# Reshaping a minibinder's interface with a GGDEF domain-containing protein

The target is a GGDEF domain-containing protein from a Gammaproteobacteria bacterium.

Target sequence: MIRPAVARNRIGPLLDQLIIQLNGEGSATQAAWFRRIRRSLDSAHDDFEVLIPIQALSTTQAVGFCFSEDADVLINRILEKAAELAAEFEFDQSSERLKH

Starting binder: SEEEEEAKRFAKALELFIDEILYAIEQLSERVDDERIIKLAKQAYKIFEKLKKLVAAADDKEKAKRYYKIIKKQVKKFNKKVKKIRKNR

Computed backbone of the complex, before any changes:
């Protein structure tokens, strides 16, 4: 079970930092992509809704952007934390299955 | 029932996840001028549109869990194929 506050605390500050970095580089379209995800994270009310921004991050590498080296460092940190949160969700779902 | 309502909430979240995937595929198609990637994007778009309809009809939690796994697998496959083509120049 992923509590929205936990996800916001683990990923939110890094997304904010990335958005600042991207705007400073003049990469407004890239920043807008992550700002949209940041809004989704802030709007999530439960563990199912918080899964949406967490998993949306997994599509980042396929979107066709070319990220700077500095942005890539932040992105990789964010993706690592997103993967950890997704794994927690998946573990909770498996535990429910064993509860018969 | 509470279990049925939970299944519907999960299915709705999966629909929205698929919307994120469809949006990403659209963005890829707009940014990349490679016929191989455009073809993959068109194929993937159709797959995820079909999956969205199936997920919308999910009425139990086990069905929703199965769709979640399928969606993740298809995203991984798509990402891998796109990455391979973009590396091969």
């Amino acid at each position: 079970m992923i509590r929205p506050a936990v996800a916001r605390n683990r990923i939110g500050p890094l997304l904010d930092q990335l958005i600042i970095q991207l705007n400073g580089e003049g990469s407004a379209t890239q920043a807008a992509w992550f700002r949209r995800i940041r809004r989704s994270l802030d709007s999530a009310h439960d563990d199912f809704e918080v899964l949406i921004p967490i998993q949306a991050l997994s599509t980042t590498q396929a979107v066709g952007f070319c990220f700077s080296e500095d942005a890539d460092v932040l992105i990789n940190r964010i993706l690592e934390k997103a993967a950890e949160l997704a794994a927690e969700f998946e573990f909770d779902q498996s535990s429910e299955r064993l509860k018969h | 029932s509470e279990e049925e309502e939970e299944a519907k909430r999960f299915a709705k979240a999966l629909e929205l996840f698929i919307d994120e995937i469809l949006y990403a595929i659209e963005q890829l198609s707009e940014r990349v001028d490679d016929e191989r990637i455009i073809k993959l994007a068109k194929q993937a778009y159709k797959i995820f549109e079909k999956l969205k309809k199936l997920v919308a009809a999910a009425d139990d939690k086990e069905k929703a869990k199965r769709y979640y796994k399928i969606i993740k697998k298809q995203v991984k496959k798509f990402n891998k194929k796109v990455k391979k083509i973009r590396k091969n120049r």

Every structure and every change in binding described here is computed, not measured.

## Binder helices 1 and 3 along the target surface

The first variant carries N79→V in binder helix 3, which would seem to leave predicted affinity far higher. N79 hydrogen bonds to the backbone of target S58, whereas valine rests against target A62, suggesting that this spot suits a small nonpolar group. Binder R31 also gains a hydrogen bond to the backbone of target V63. This variant becomes the parent sequence, the design on which further mutations are made.

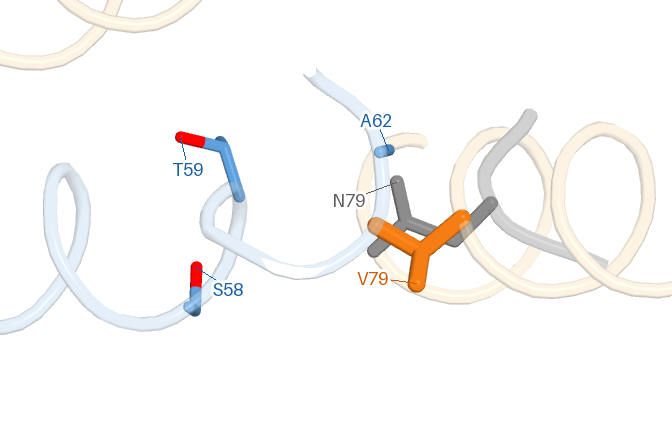
N79→V near target S58, T59 and A62, with the old side chain in gray, the new one in orange and target residues in blue. The close-ups each come from a single predicted structure, whose polar contacts are dashed; the text follows the consensus of the predictions, so the two can differ.

F10→I + E20→T + K72→Y is predicted to weaken binding greatly. The binder gives up the salt bridges from E20 to target R36 and from K72 to target E90, while I10 keeps target F48 but loses F89. The whole binder also shifts, and no single mutation can be blamed.

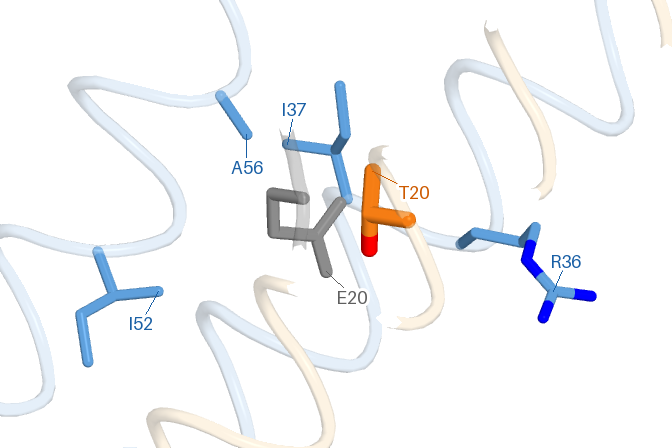
E20→T with target R36, I37, I52 and A56.

With A24→S + Q27→D + R31→Y, modelled affinity falls far below that of the parent sequence. Before the change, binder A24 lies against target T59, Q27 grazes target W33 and V63, and R31 engages target V63 through F65. The variant cannot be placed reliably on the target, so there are no new contacts to explain the loss.

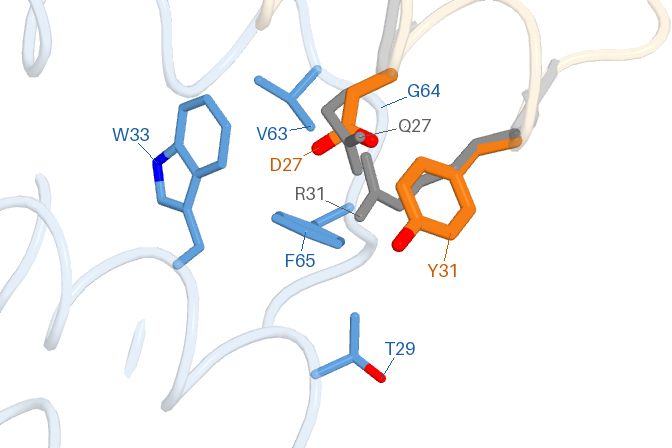
R31→Y and Q27→D with target T29, W33, V63 and F65.

Built from the same parent sequence, the F78→Q variant is the weaker predicted binder. The phenylalanine ring covers target A62, while glutamine finds no lasting partner on the target. As at binder position 79, a nonpolar neighbor appears to suit the alanine's methyl group.

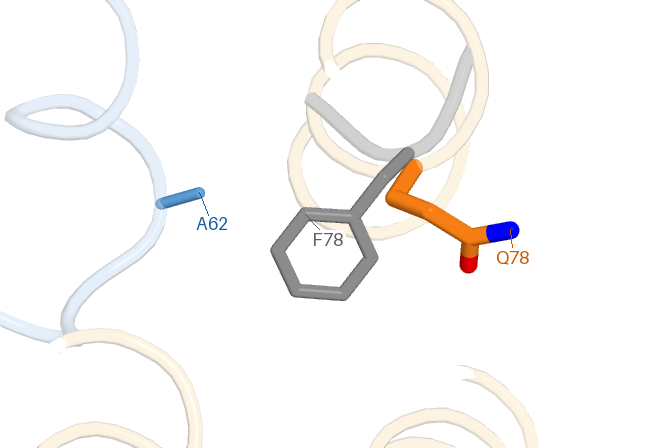
F78→Q with target A62.

For E6→D + F17→Y + E20→Q, the computed verdict is a large loss. Binder positions 6 and 17 still meet target F48 and Q55, respectively, but Q20 offers target R36 a neutral hydrogen bond in place of a salt bridge. The missing charge is a plausible cause, though it is not tested alone.

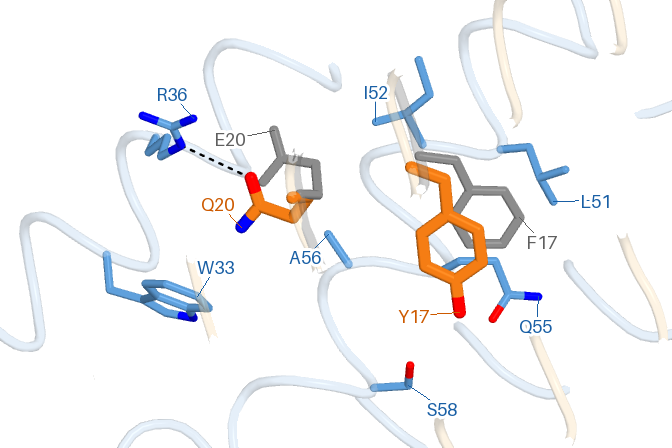
E20→Q and F17→Y with target R36, I52, Q55 and A56.

It would seem that F10→M leaves predicted affinity lower. F10 spans target F48 and F89, whereas methionine reaches only F48, and binder K65 loses its hydrogen bond to the backbone of target Q93. The flexible side chain may fill the space between the target's rings less well.

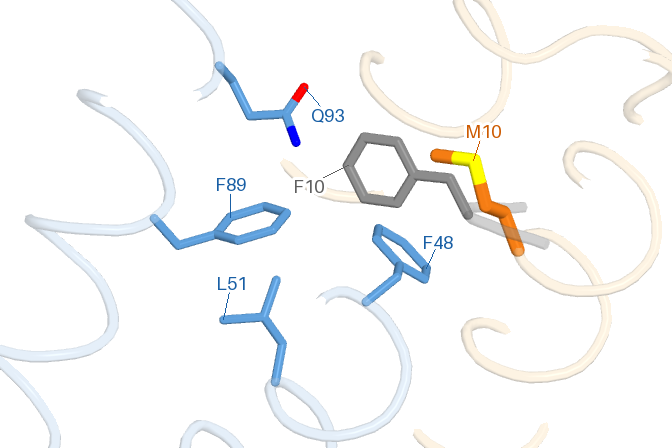
F10→M with target F48, L51, F89 and Q93.

In the computational screen, R31→A is predicted to weaken binding sharply. Arginine hydrogen bonds to the backbone of target V63 and lies along the target loop at G64 and F65, while alanine only brushes V63. Reaching that loop probably takes a long side chain. The parent sequence still carries only N79→V.

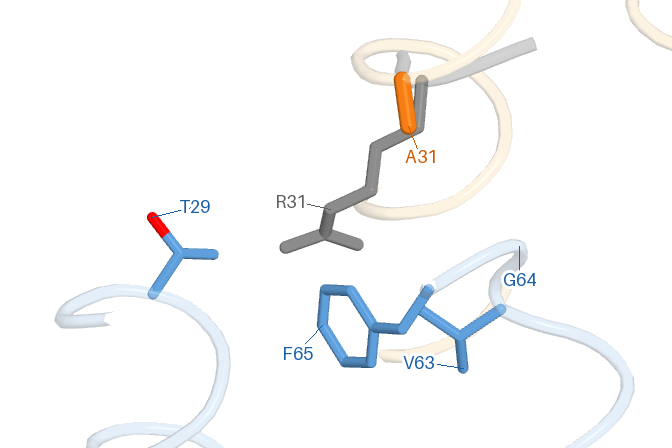
R31→A with target T29, V63, G64 and F65.

## Around target F48 and Q93

With R9→K + L16→G + K61→F, modelled affinity improves over the parent sequence. Binder K61 hardly reaches target Q93, but phenylalanine settles against both Q93 and F48 of the target. Meanwhile, position 9 loses its salt bridge to target D46, and G16 retains little contact with target I52. The new aromatic packing may outweigh these losses, although the effects cannot be separated. All three mutations are carried forward.

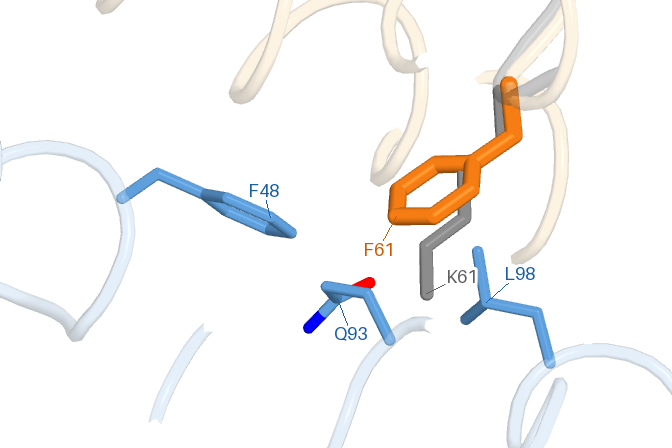
K61→F with target F48, Q93 and L98.

Made from this new parent sequence, the K65→F variant is predicted to bind about equally well. The ring lies against target F89, E90, Q93 and R97, but lysine's hydrogen bond to the Q93 backbone disappears. The added packing perhaps just offsets the lost bond, and the binder keeps K65.

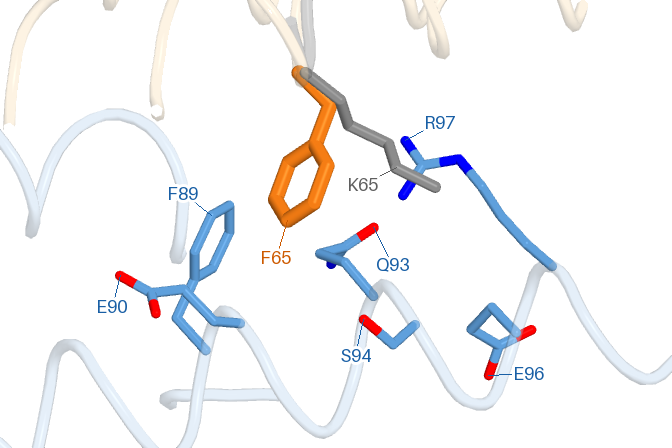
K65→F with target F89, E90, Q93 and R97.

## The target patch from T59 to V63

The computed verdict on L28→A is a loss. Both side chains touch target V63, although alanine offers less nonpolar surface to bury. Farther away, binder Y68 loses its hydrogen bond to target Q55. Either could matter, but the contacts do not settle the cause.

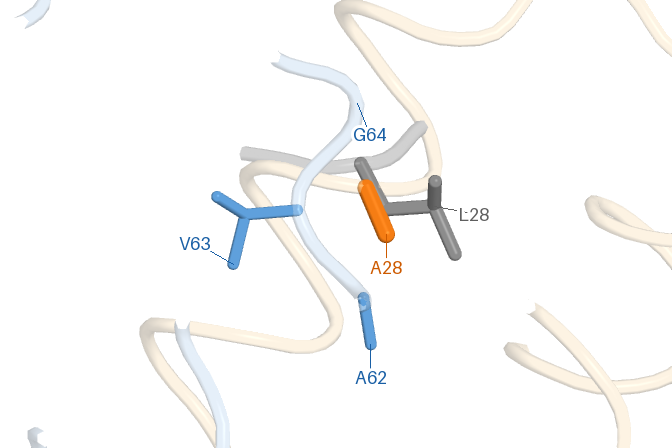
L28→A with target A62, V63 and G64.

I21→T + A24→L + L28→F appears to leave predicted affinity much lower. Binder position 21 still only skims target T59, L24 extends beyond T59 to target W33 and V63, and F28 stays on V63. Binder R31 trades its hydrogen bond to the target V63 backbone for one to target T29. The larger side chains may crowd this patch, so added contact need not mean a better fit.

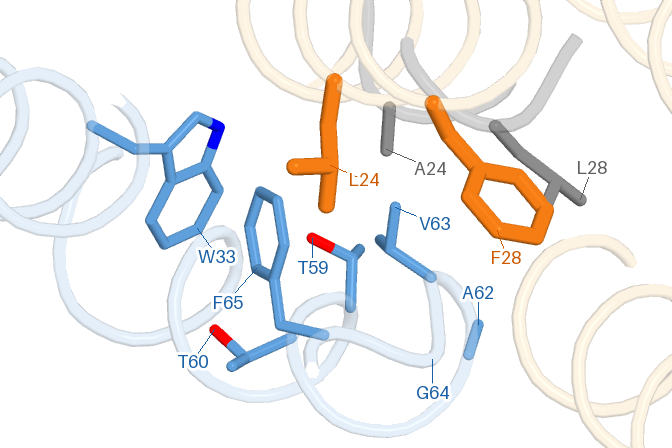
A24→L and L28→F with target W33, T59, V63 and F65.

E6→R + L28→A + V75→F is predicted to strengthen binding. Binder V75 scarcely reaches the target, whereas F75 sits on target T59 and A62. Position 6 stays marginal, and A28 still touches target V63. Binder R86 gains a hydrogen bond to the backbone of target A62, as R31 loses its bond to target V63. Since L28→A alone is unfavorable, the gain presumably comes from the other mutations or from the combination, with F75 the most visible candidate. All three enter the parent sequence.

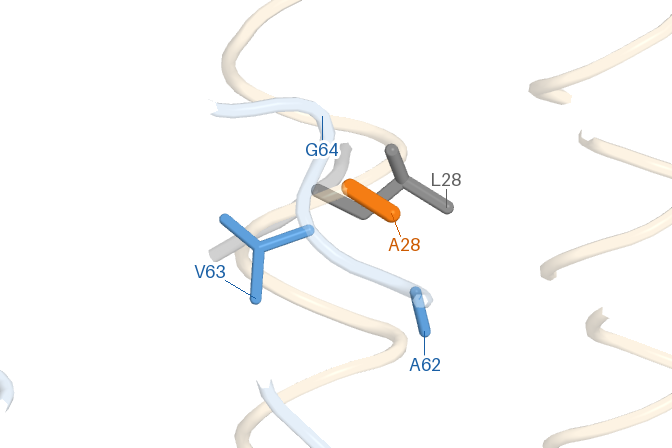
L28→A with target A62, V63 and G64.

## The target's aromatic and charged side chains

With F10→L, the modelled affinity of the parent sequence is roughly retained. Leucine touches both target F48 and F89, as phenylalanine does and as isoleucine and methionine in earlier variants do not. Spanning the two rings may therefore matter more than being aromatic. The binder keeps F10.

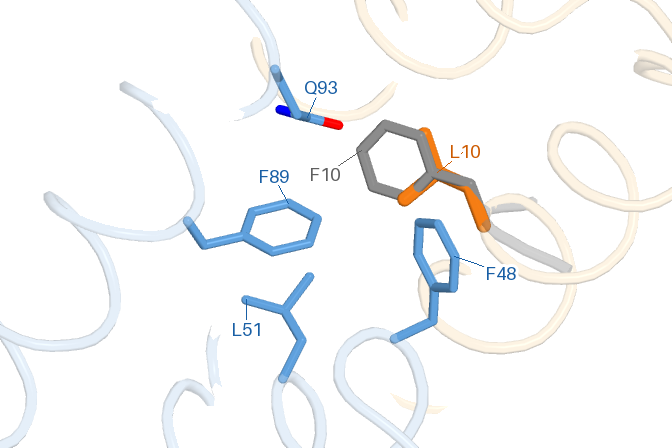
F10→L with target F48, L51, F89 and Q93.

The E20→D + A24→F + K65→R variant is a far weaker predicted binder than the parent sequence. It has no dependable placement, so its contacts are unknown. The shorter aspartate might struggle to reach target R36, and a ring might not fit where A24 meets target T59. K65's hydrogen bond to the target Q93 backbone is also at stake.

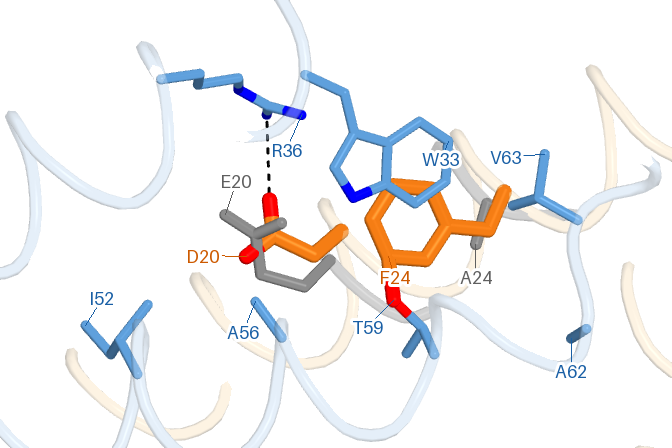
A24→F and E20→D with target W33, R36, A56 and T59.

For E20→I + R31→L + Y68→Q, the computed verdict is a large loss, again with no trustworthy bound structure. In the parent sequence, E20 pairs with target R36 and R31 leans on target F65. Binder Y68 nestles against target L51, F89 and E90 while hydrogen bonding to Q55 and E90. Replacing all three plausibly removes anchors across the interface.

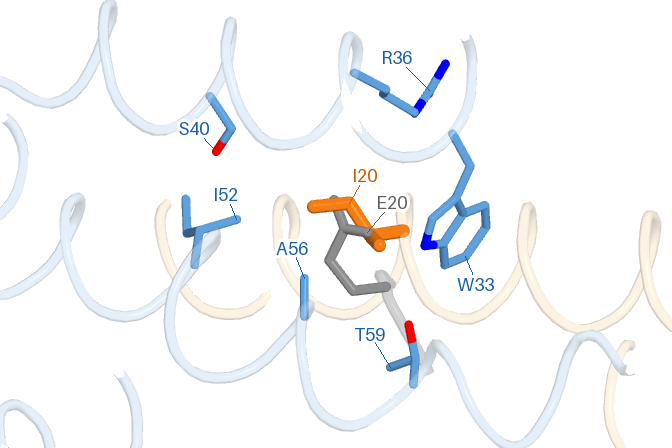
E20→I with target W33, R36, I52 and A56.

## Binder helix 2 and the flanks of the interface

It would seem that I38→L leaves predicted affinity about where it was. This position lies in binder helix 2, where neither side chain makes steady contact with the target, which fits the lack of effect. The mutation is not kept.

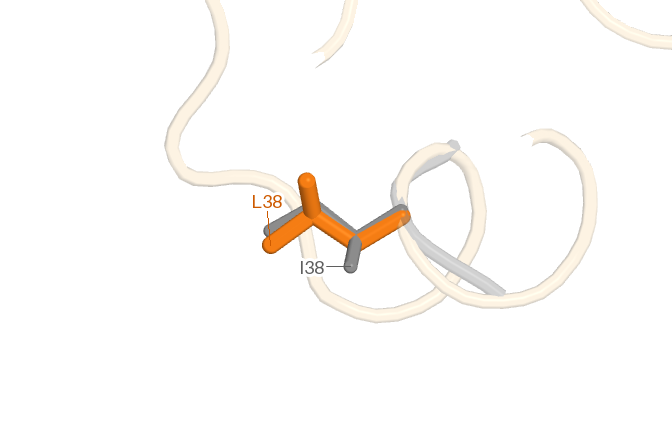
I38→L, with no target residue close enough to be drawn.

R6→E + A28→L + V79→L is predicted to weaken binding. E6 forms a salt bridge with target R97, L28 adds contact with target A62, and L79 extends from A62 to target Q61. However, binder F78 leaves target A62, and binder R86 loses its hydrogen bonds to the backbone of target A62 and V63. The leucines may be displacing useful neighbors.

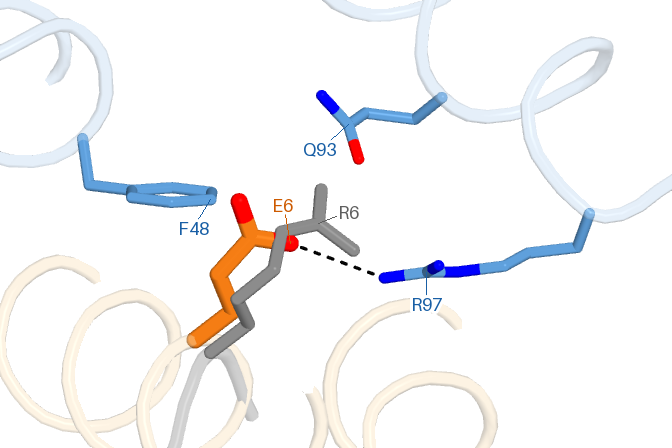
R6→E with target F48, Q93 and R97.

With L14→F + F17→Y + R31→M, modelled affinity is diminished relative to the parent sequence. F14 turns a glancing contact with target L51 into packing against L51 and F89, Y17 stays on target Q55, and M31 touches target V63 as well as F65. Yet binder F61 loses target F48, and binder Y68 loses target L51, so the new packing may come at the expense of better contacts.

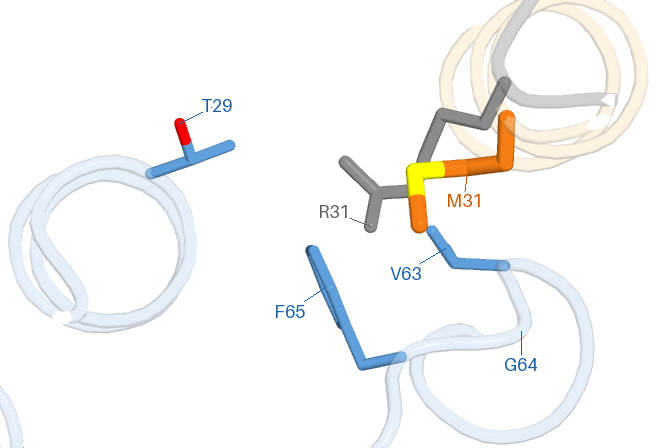
R31→M with target T29, V63, G64 and F65.

## The interface as a whole

The best design overall carries E6→R + R9→K + L16→G + L28→A + K61→F + V75→F + N79→V. It is predicted to bind far better than the starting binder, and its interface is modelled with confidence.

Final binder: SEEEERAKKFAKALEGFIDEILYAIEQASERVDDERIIKLAKQAYKIFEKLKKLVAAADDFEKAKRYYKIIKKQFKKFVKKVKKIRKNR

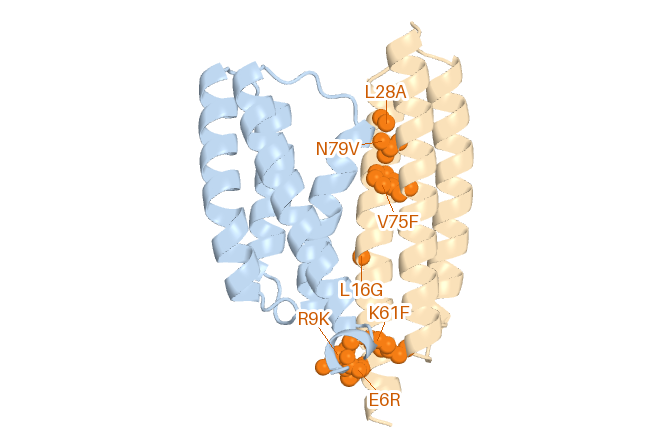
The final complex, with the target in pale blue, the binder in pale orange and side chains that differ from the start as orange spheres.

The predictions favor nonpolar cover over two target patches. Around target T59 and A62, this comes from binder F75, F78 and V79, with single mutations supporting the last two. Around target F48 and F89, they favor phenylalanine or leucine at binder position 10 to span both rings. Binder F61 adds packing nearby, though its benefit is seen only in combination.

Among polar residues, the predictions favor a long arginine at binder position 31 to reach target F65, and glutamate at binder position 20 to pair with target R36. Every variant replacing binder E20 or the small A24 fares far worse, although each also carries other mutations. The best design also keeps Y68 against target Q55, F89 and E90, K72 paired with target E90, and R86 bonded to the target backbone.

The changes to avoid, according to these predictions, are polar amides at binder positions 78 and 79, methionine at 10, shortening R31 and, less certainly, replacing E20 or adding bulk at 24.